Biochemist: The target is an ABM domain-containing protein from Alphaproteobacteria: MDDQTLEIVTFKTVSDASPDAVLVAGQGILPWLHAQPGFLSRHLGQAEDGQWVDCVRWETKADAFAAADAIMSAPGAAAFMGVIEPGSVVMRHYHVTLAA

The starting nanobody, numbered sequentially along its chain, is: QVQLVESGGGLVQAGGSLRLSCAASGSISSSAMMGWYRQAPGKQRELVATIFPTGGTEYADSVKGRFTISRDNAKNTVYLQMNSLKPEDTAVYYCRHLAWTRTTLDDYWGQGTQVTVSS

Folding the sequences together gives this model.
């Protein structure tokens, strides 16, 4: 049974992180993400009020959770975590019921 | 919730050694990045050493070859072995636990332990 999962992470950045610095840091983990079982797509974006969203779609919820358990050892993870204001993170996982 | 308590700091002569310990209340997440940071008076807190969930390590250039980070999961403890200490290593040393959960990024810091290196 298909269990595609949309992983939505919202966060704010540390005060001296420019949008370009966040983009560079986000790109740094992309090779690792592409290698993860079940990775489908990623969209990293910023709202007008400065909040960021990282949207990753996975083949299954188990794939998303396995990646979350492993990401702290990914090349570039420390740099990406370094731009994030830690207390600002909210993560949710959604079962995908419609994709176009 | 994880509480981190550092110990092992103190006064040591240049060239000496200290071993810092960071004991966690409860289990350190098997997926946590653990790290040691330090802050000298009037300076920004800086990363000293990181140990990743896989056991890989990274070090600041200023301590590479002199400091070793390790973890003992059975004791819920992370260590920093500090050899060939220099006066510029004088700082408060903090332990950090950073891990994704299913809903957020958990970030815990210890209270710090003072290291003072005299010439």
């Amino acid at each position: 049974m298909d269990d595609q999962t949309l992983e939505i992470v919202t966060f704010k950045t540390v005060s001296d992180a420019s949008p370009d610095a966040v983009l560079v840091a986000g790109q740094g983990i992309l090779p690792w993400l592409h290698a993860q079982p079940g990775f489908l797509s990623r969209h990293l974006g910023q709202a007008e009020d400065g909040q960021w969203v990282d949207c990753v779609r996975w083949e299954t919820k188990a794939d998303a959770f396995a990646a979350a358990d492993a990401i702290m050892s990914a090349p570039g993870a420390a740099a990406f975590m370094g731009v994030i204001e830690p207390g600002s993170v909210v993560m949710r996982h959604y079962h995908v019921t419609l994709a176009a | 919730q994880v509480q981190l308590v550092e110990s092992g700091g103190g006064l040591v002569q240049a060239g000496g050694s200290l071993r810092l310990s960071c004991a966690a209340s409860g289990s350190i997440s098997s997926s946590a990045m653990m790290g040691w940071y330090r802050q000298a008076p009037g300076k920004q807190r800086e990363l000293v050493a990181t140990i990743f969930p896989t056991g890989g390590t990274e070090y600041a250039d200023s301590v590479k070859g002199r400091f070793t980070i390790s973890r003992d999961n059975a004791k819920n403890t992370v260590y920093l072995q500090m050899n060939s200490l220099k006066p510029e290593d004088t700082a408060v040393y903090y332990c950090r636990h950073l891990a994704w959960t299913r809903t957020t990024l958990d970030d815990y810091w210890g209270q710090g332990t003072q290291v003072t290196v005299s010439s």

Where do they meet?

Structural biologist: On a largely hydrophobic patch. The binder's CDR1 and CDR2 lie against target D69, M72, S73, A77 and A78. CDR3 reaches from helical F65 across M72 and M81 to P86, V89 and the strand carrying M91. Nothing has been assayed, so all structures and binding effects here are a model's predictions.

Biochemist: What happens to the binder with T54V in CDR2 and T104L in CDR3?

Structural biologist: A large predicted loss. In the starting design, T54 hydrogen-bonds to target S73 through both backbone and side chain, and T104 bonds to the backbone of V89. Both replacements remove a hydroxyl, but the candidate cannot be placed reliably on the target, and neither can be singled out.

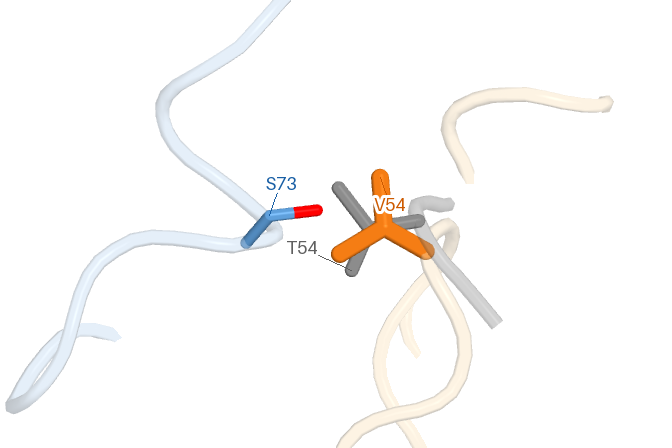
T54V beside target S73, with the old side chain gray, the new one orange and target residues blue. In every panel, a dashed line is a polar contact in that particular model; a bond that most other predictions lack is treated as absent in the text.

Biochemist: And S31N in CDR1 with W100L in CDR3?

Structural biologist: That is expected to be a stronger binder. N31 keeps serine's contact with target D69, including the hydrogen bond to its backbone, and also reaches M72. W100 spreads over V9, I71, M72, M81, V89 and M91, whereas leucine sits against A68, M72 and M91. The binder's T104 loses its bond to V89. A compact side chain may fit more comfortably, though the credit belongs to the pair. The parent sequence now carries both.

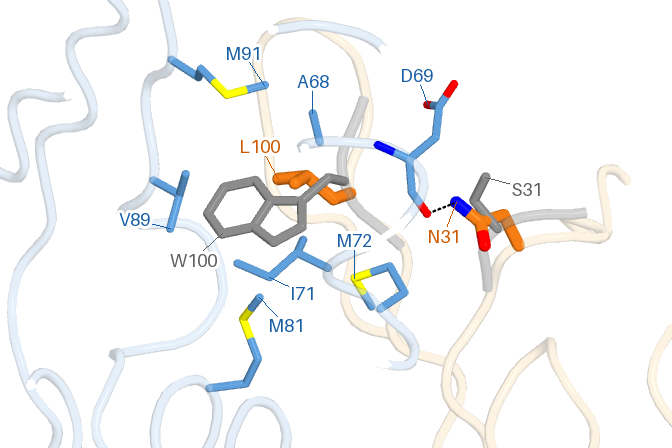
S31N and W100L with target A68, D69, I71, M72, M81, V89 and M91.

Biochemist: How about F52V in CDR2 with T101I in CDR3?

Structural biologist: The predicted loss is large. The parent's F52 rests on target S73 and A78, while T101 only grazes M91. Losing the aromatic ring is a plausible cause, but two positions change and no dependable complex emerges to show why.

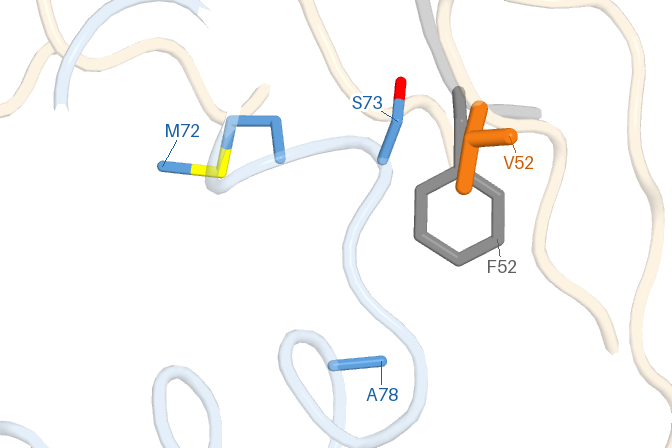
F52V near target M72, S73 and A78.

Biochemist: What does L100M do?

Structural biologist: It is expected to make a weaker binder. Methionine keeps target M72 and M91 but trades A68 for I71, and the binder's T104 regains its bond to V89. A flexible, unbranched chain may fill this space less snugly than leucine.

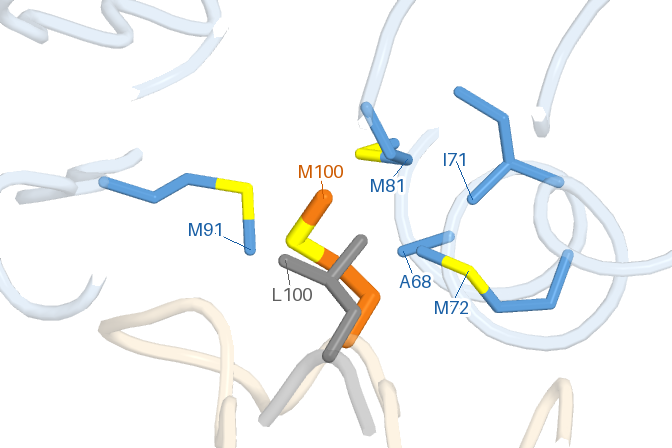
L100M among target A68, I71, M72, M81 and M91.

Biochemist: And L105G, further along CDR3?

Structural biologist: A large predicted loss. L105 covers target M81 and V89, and with glycine the binding position becomes uncertain. Removing the side chain probably exposes that hydrophobic surface and loosens the loop.

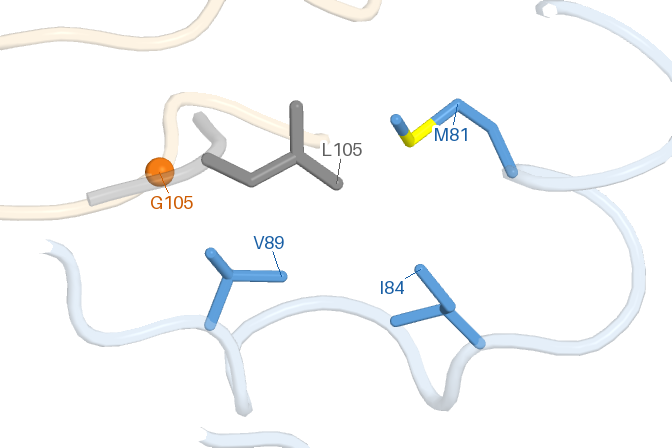
L105G beside target M81, I84 and V89.

Biochemist: What about N31R in CDR1?

Structural biologist: This candidate is expected to be a weaker binder. Arginine forms a salt bridge with target D69, but gives up asparagine's hydrogen bond to the D69 backbone and its contact with M72. The short amide's close fit seems worth more here than the charge pair.

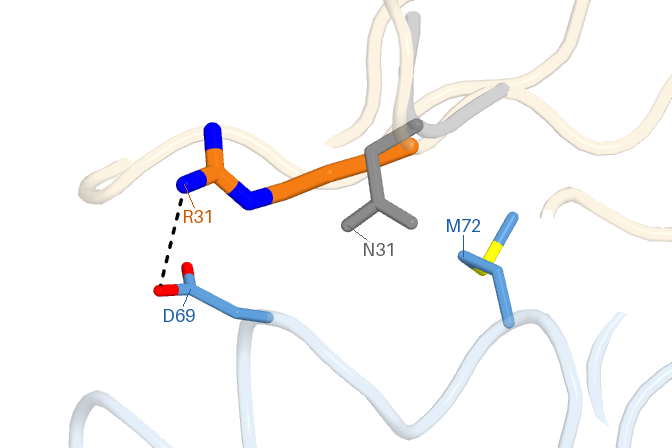
N31R with target D69 and M72.

Biochemist: Suppose CDR3 takes L100I and T103N together?

Structural biologist: That brings a large predicted loss. Isoleucine shifts from target A68 to I71, keeping M72 and M91. T103 makes a backbone-to-backbone hydrogen bond with M91, which N103 merely brushes. Over in CDR2, T54 loses its hold on S73, while binder Q44 and T50 pick up D16 and A78. The whole nanobody appears to shift, and either replacement could be responsible.

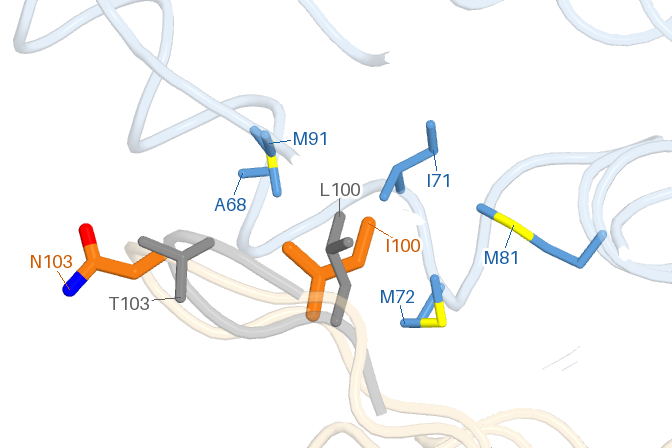
L100I and T103N with target A68, I71, M72, M81 and M91.

Biochemist: What comes of L98P, near the base of CDR3?

Structural biologist: It is expected to be a much weaker binder. Leucine touches target M72 and M81, proline only M81. Binder F52 leaves A78 and T54 leaves S73, while framework residues Y37 and Q44 meet G82 and D16. Proline's constrained backbone may tilt the nanobody away from its CDR2 contacts.

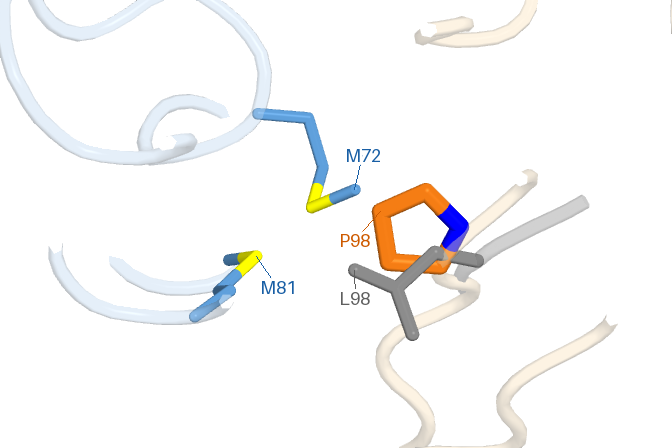
L98P beside target M72 and M81.

Biochemist: And R102W in CDR3?

Structural biologist: The predicted loss is large. Arginine both lies against target F65 and forms a salt bridge with D69. Tryptophan keeps only F65, and binder T50 gains a contact with A78. An aromatic ring apparently cannot make up for the charge pair.

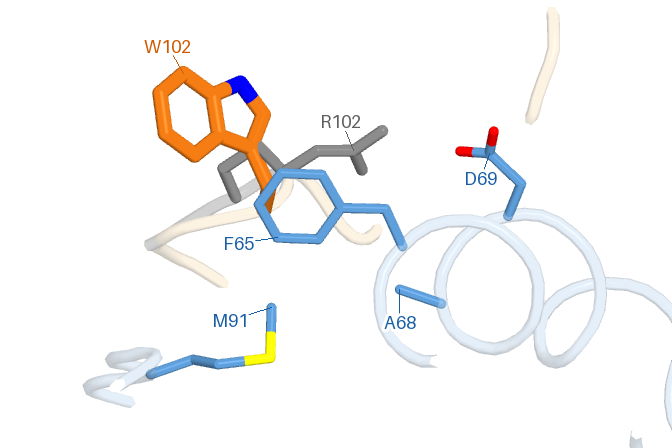
R102W with target F65, A68, D69 and M91.

Biochemist: How does L100V fare?

Structural biologist: Expect a much weaker binder. Valine touches target A68, I71 and M72 but no longer M91, although binder T104 bonds to V89 again. It is probably too short to span from the helix to the strand as leucine does.

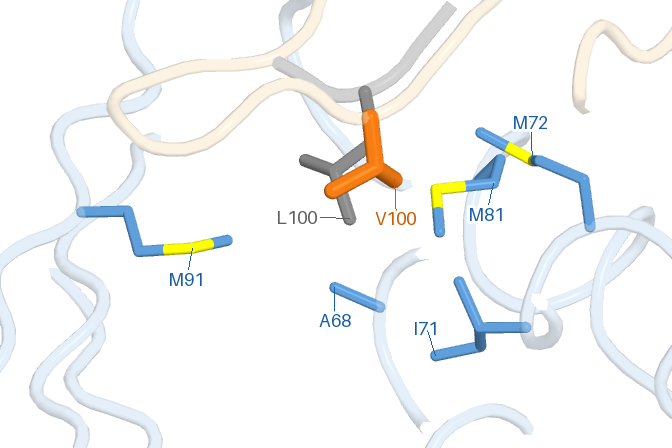
L100V among target A68, I71, M72, M81 and M91.

Biochemist: What about L98Y with L105I, both in CDR3?

Structural biologist: Together they give a large predicted loss. Tyrosine retains target M72 and M81, while isoleucine keeps V89 but loses M81. Elsewhere in the binder, M33 moves from A77 toward M81, P53 loses S73, and T54 loses its backbone bond to S73. Extra bulk at 98 or altered branching at 105 might displace the neighboring loops.

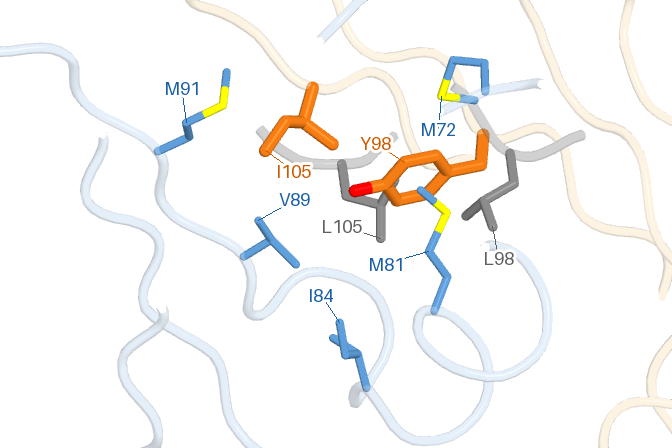
L98Y and L105I with target M72, M81, I84, V89 and M91.

Biochemist: And the adjacent CDR3 pair, T101W and R102G?

Structural biologist: That candidate is expected to be a far weaker binder. Neither new residue keeps steady contact with the target, so arginine's hold on F65 and D69 goes, along with threonine's light touch on M91. Binder L100 also slips off A68 and M91, and F52 off A78. The disturbance seems to spread, though the two replacements cannot be separated.

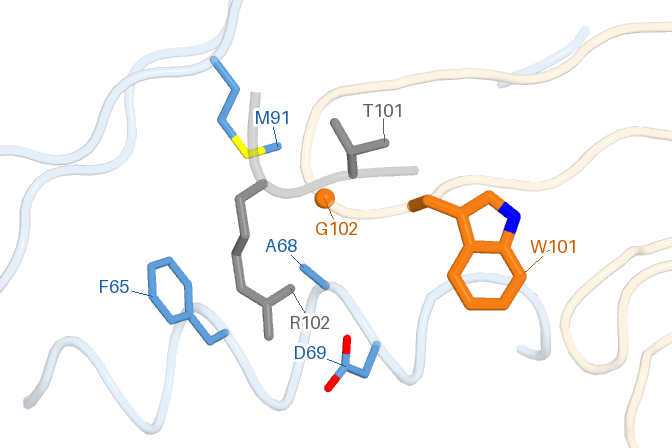
T101W and R102G near target F65, A68, D69 and M91.

Biochemist: What does R102T do by itself?

Structural biologist: It gives a predicted loss. Threonine gives up target F65 and the D69 salt bridge and only skims M91 and H93, while binder L47 and T50 gain A78. Like tryptophan, it lacks the positive charge, which may explain both losses. The contacts do not explain why its loss is the smaller.

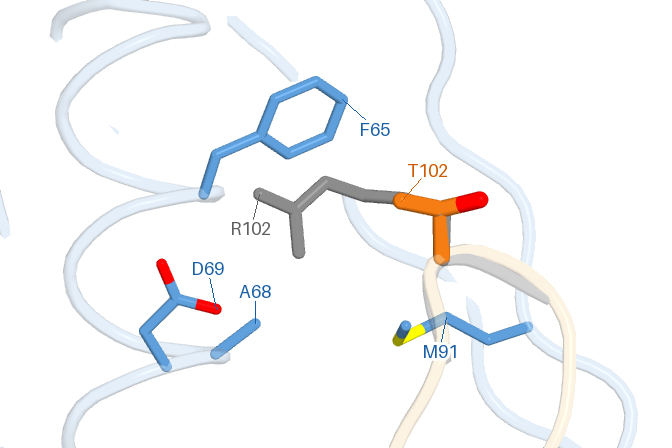
R102T with target F65, A68, D69 and M91.

Biochemist: And L100A?

Structural biologist: A large predicted loss. Alanine hardly reaches target A68 and M72 and loses M91, presumably leaving a gap. Binder T104 recovers its bond to V89, as it does with methionine and valine at 100, so that bond does not seem to compensate.

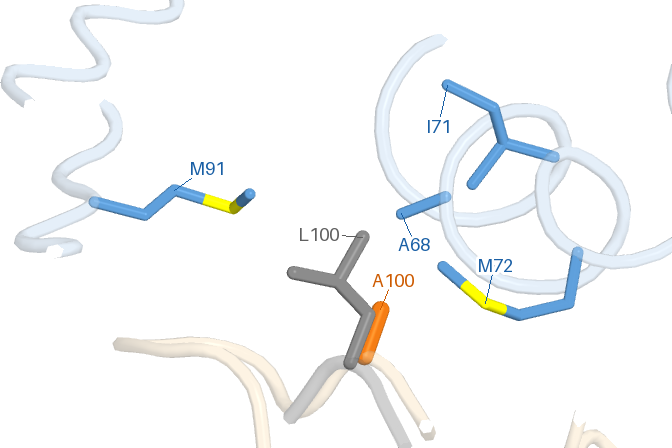
L100A among target A68, I71, M72 and M91.

Biochemist: What happens with T54N in CDR2?

Structural biologist: A predicted gain. Asparagine rests against target S73 and hydrogen-bonds to it through the binder's backbone, just as threonine does in the parent, so those contacts leave the gain unexplained. Asparagine often suits tight turns and may ease the loop's shape. N54 joins the parent sequence.

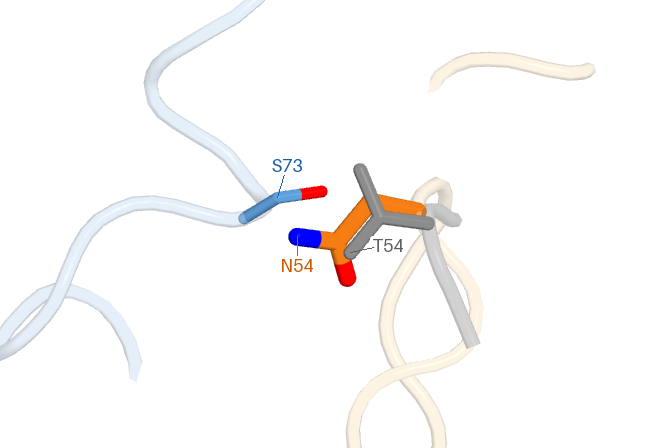
T54N beside target S73.

Biochemist: And L100I with R102F in CDR3?

Structural biologist: It is expected to be a much weaker binder. Isoleucine keeps only M72 of leucine's target partners, and phenylalanine keeps F65 without the D69 salt bridge. Binder L98 loses P86, and N31 switches its hydrogen bond from the backbone of A68 to that of D69. The missing charge fits the other results at 102, but isoleucine may contribute too.

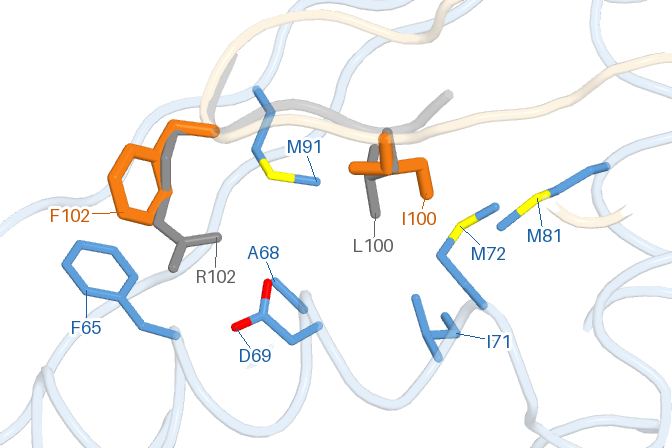
L100I and R102F with target F65, A68, D69, I71, M72, M81 and M91.

Biochemist: Which design comes out best overall?

Structural biologist: The one carrying S31N, T54N and W100L, a large predicted gain over the start, with a confidently modelled interface: QVQLVESGGGLVQAGGSLRLSCAASGSISSNAMMGWYRQAPGKQRELVATIFPNGGTEYADSVKGRFTISRDNAKNTVYLQMNSLKPEDTAVYYCRHLALTRTTLDDYWGQGTQVTVSS

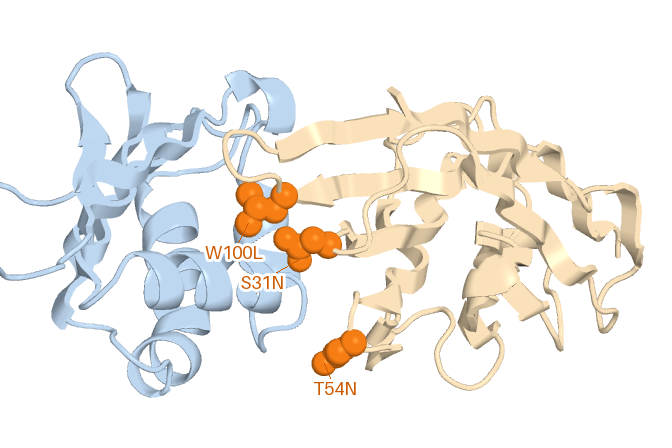
The final complex, target pale blue and binder pale orange, with side chains that differ from the start as orange spheres.

Biochemist: So what does this target want from a binder?

Structural biologist: The predictions favor a closely fitted hydrophobic center with polar anchors around it. In CDR3, that means leucine at 100 spanning target A68, M72 and M91, and leucines at 98 and 105 covering M81, P86 and V89. Arginine at 102 pairs with D69 while lying against F65, and T103 bonds backbone to backbone with M91.

In the other loops, they favor asparagine at 31 by the target helix and at 54 against S73, with the binder's M33, F52 and P53 covering the surface around M72, S73 and A78.

They disfavor shortening or straightening the side chain at 100, proline at 98, glycine at 105, an uncharged residue at 102 and arginine at 31. New framework contacts are no reassurance when the loops lose their own.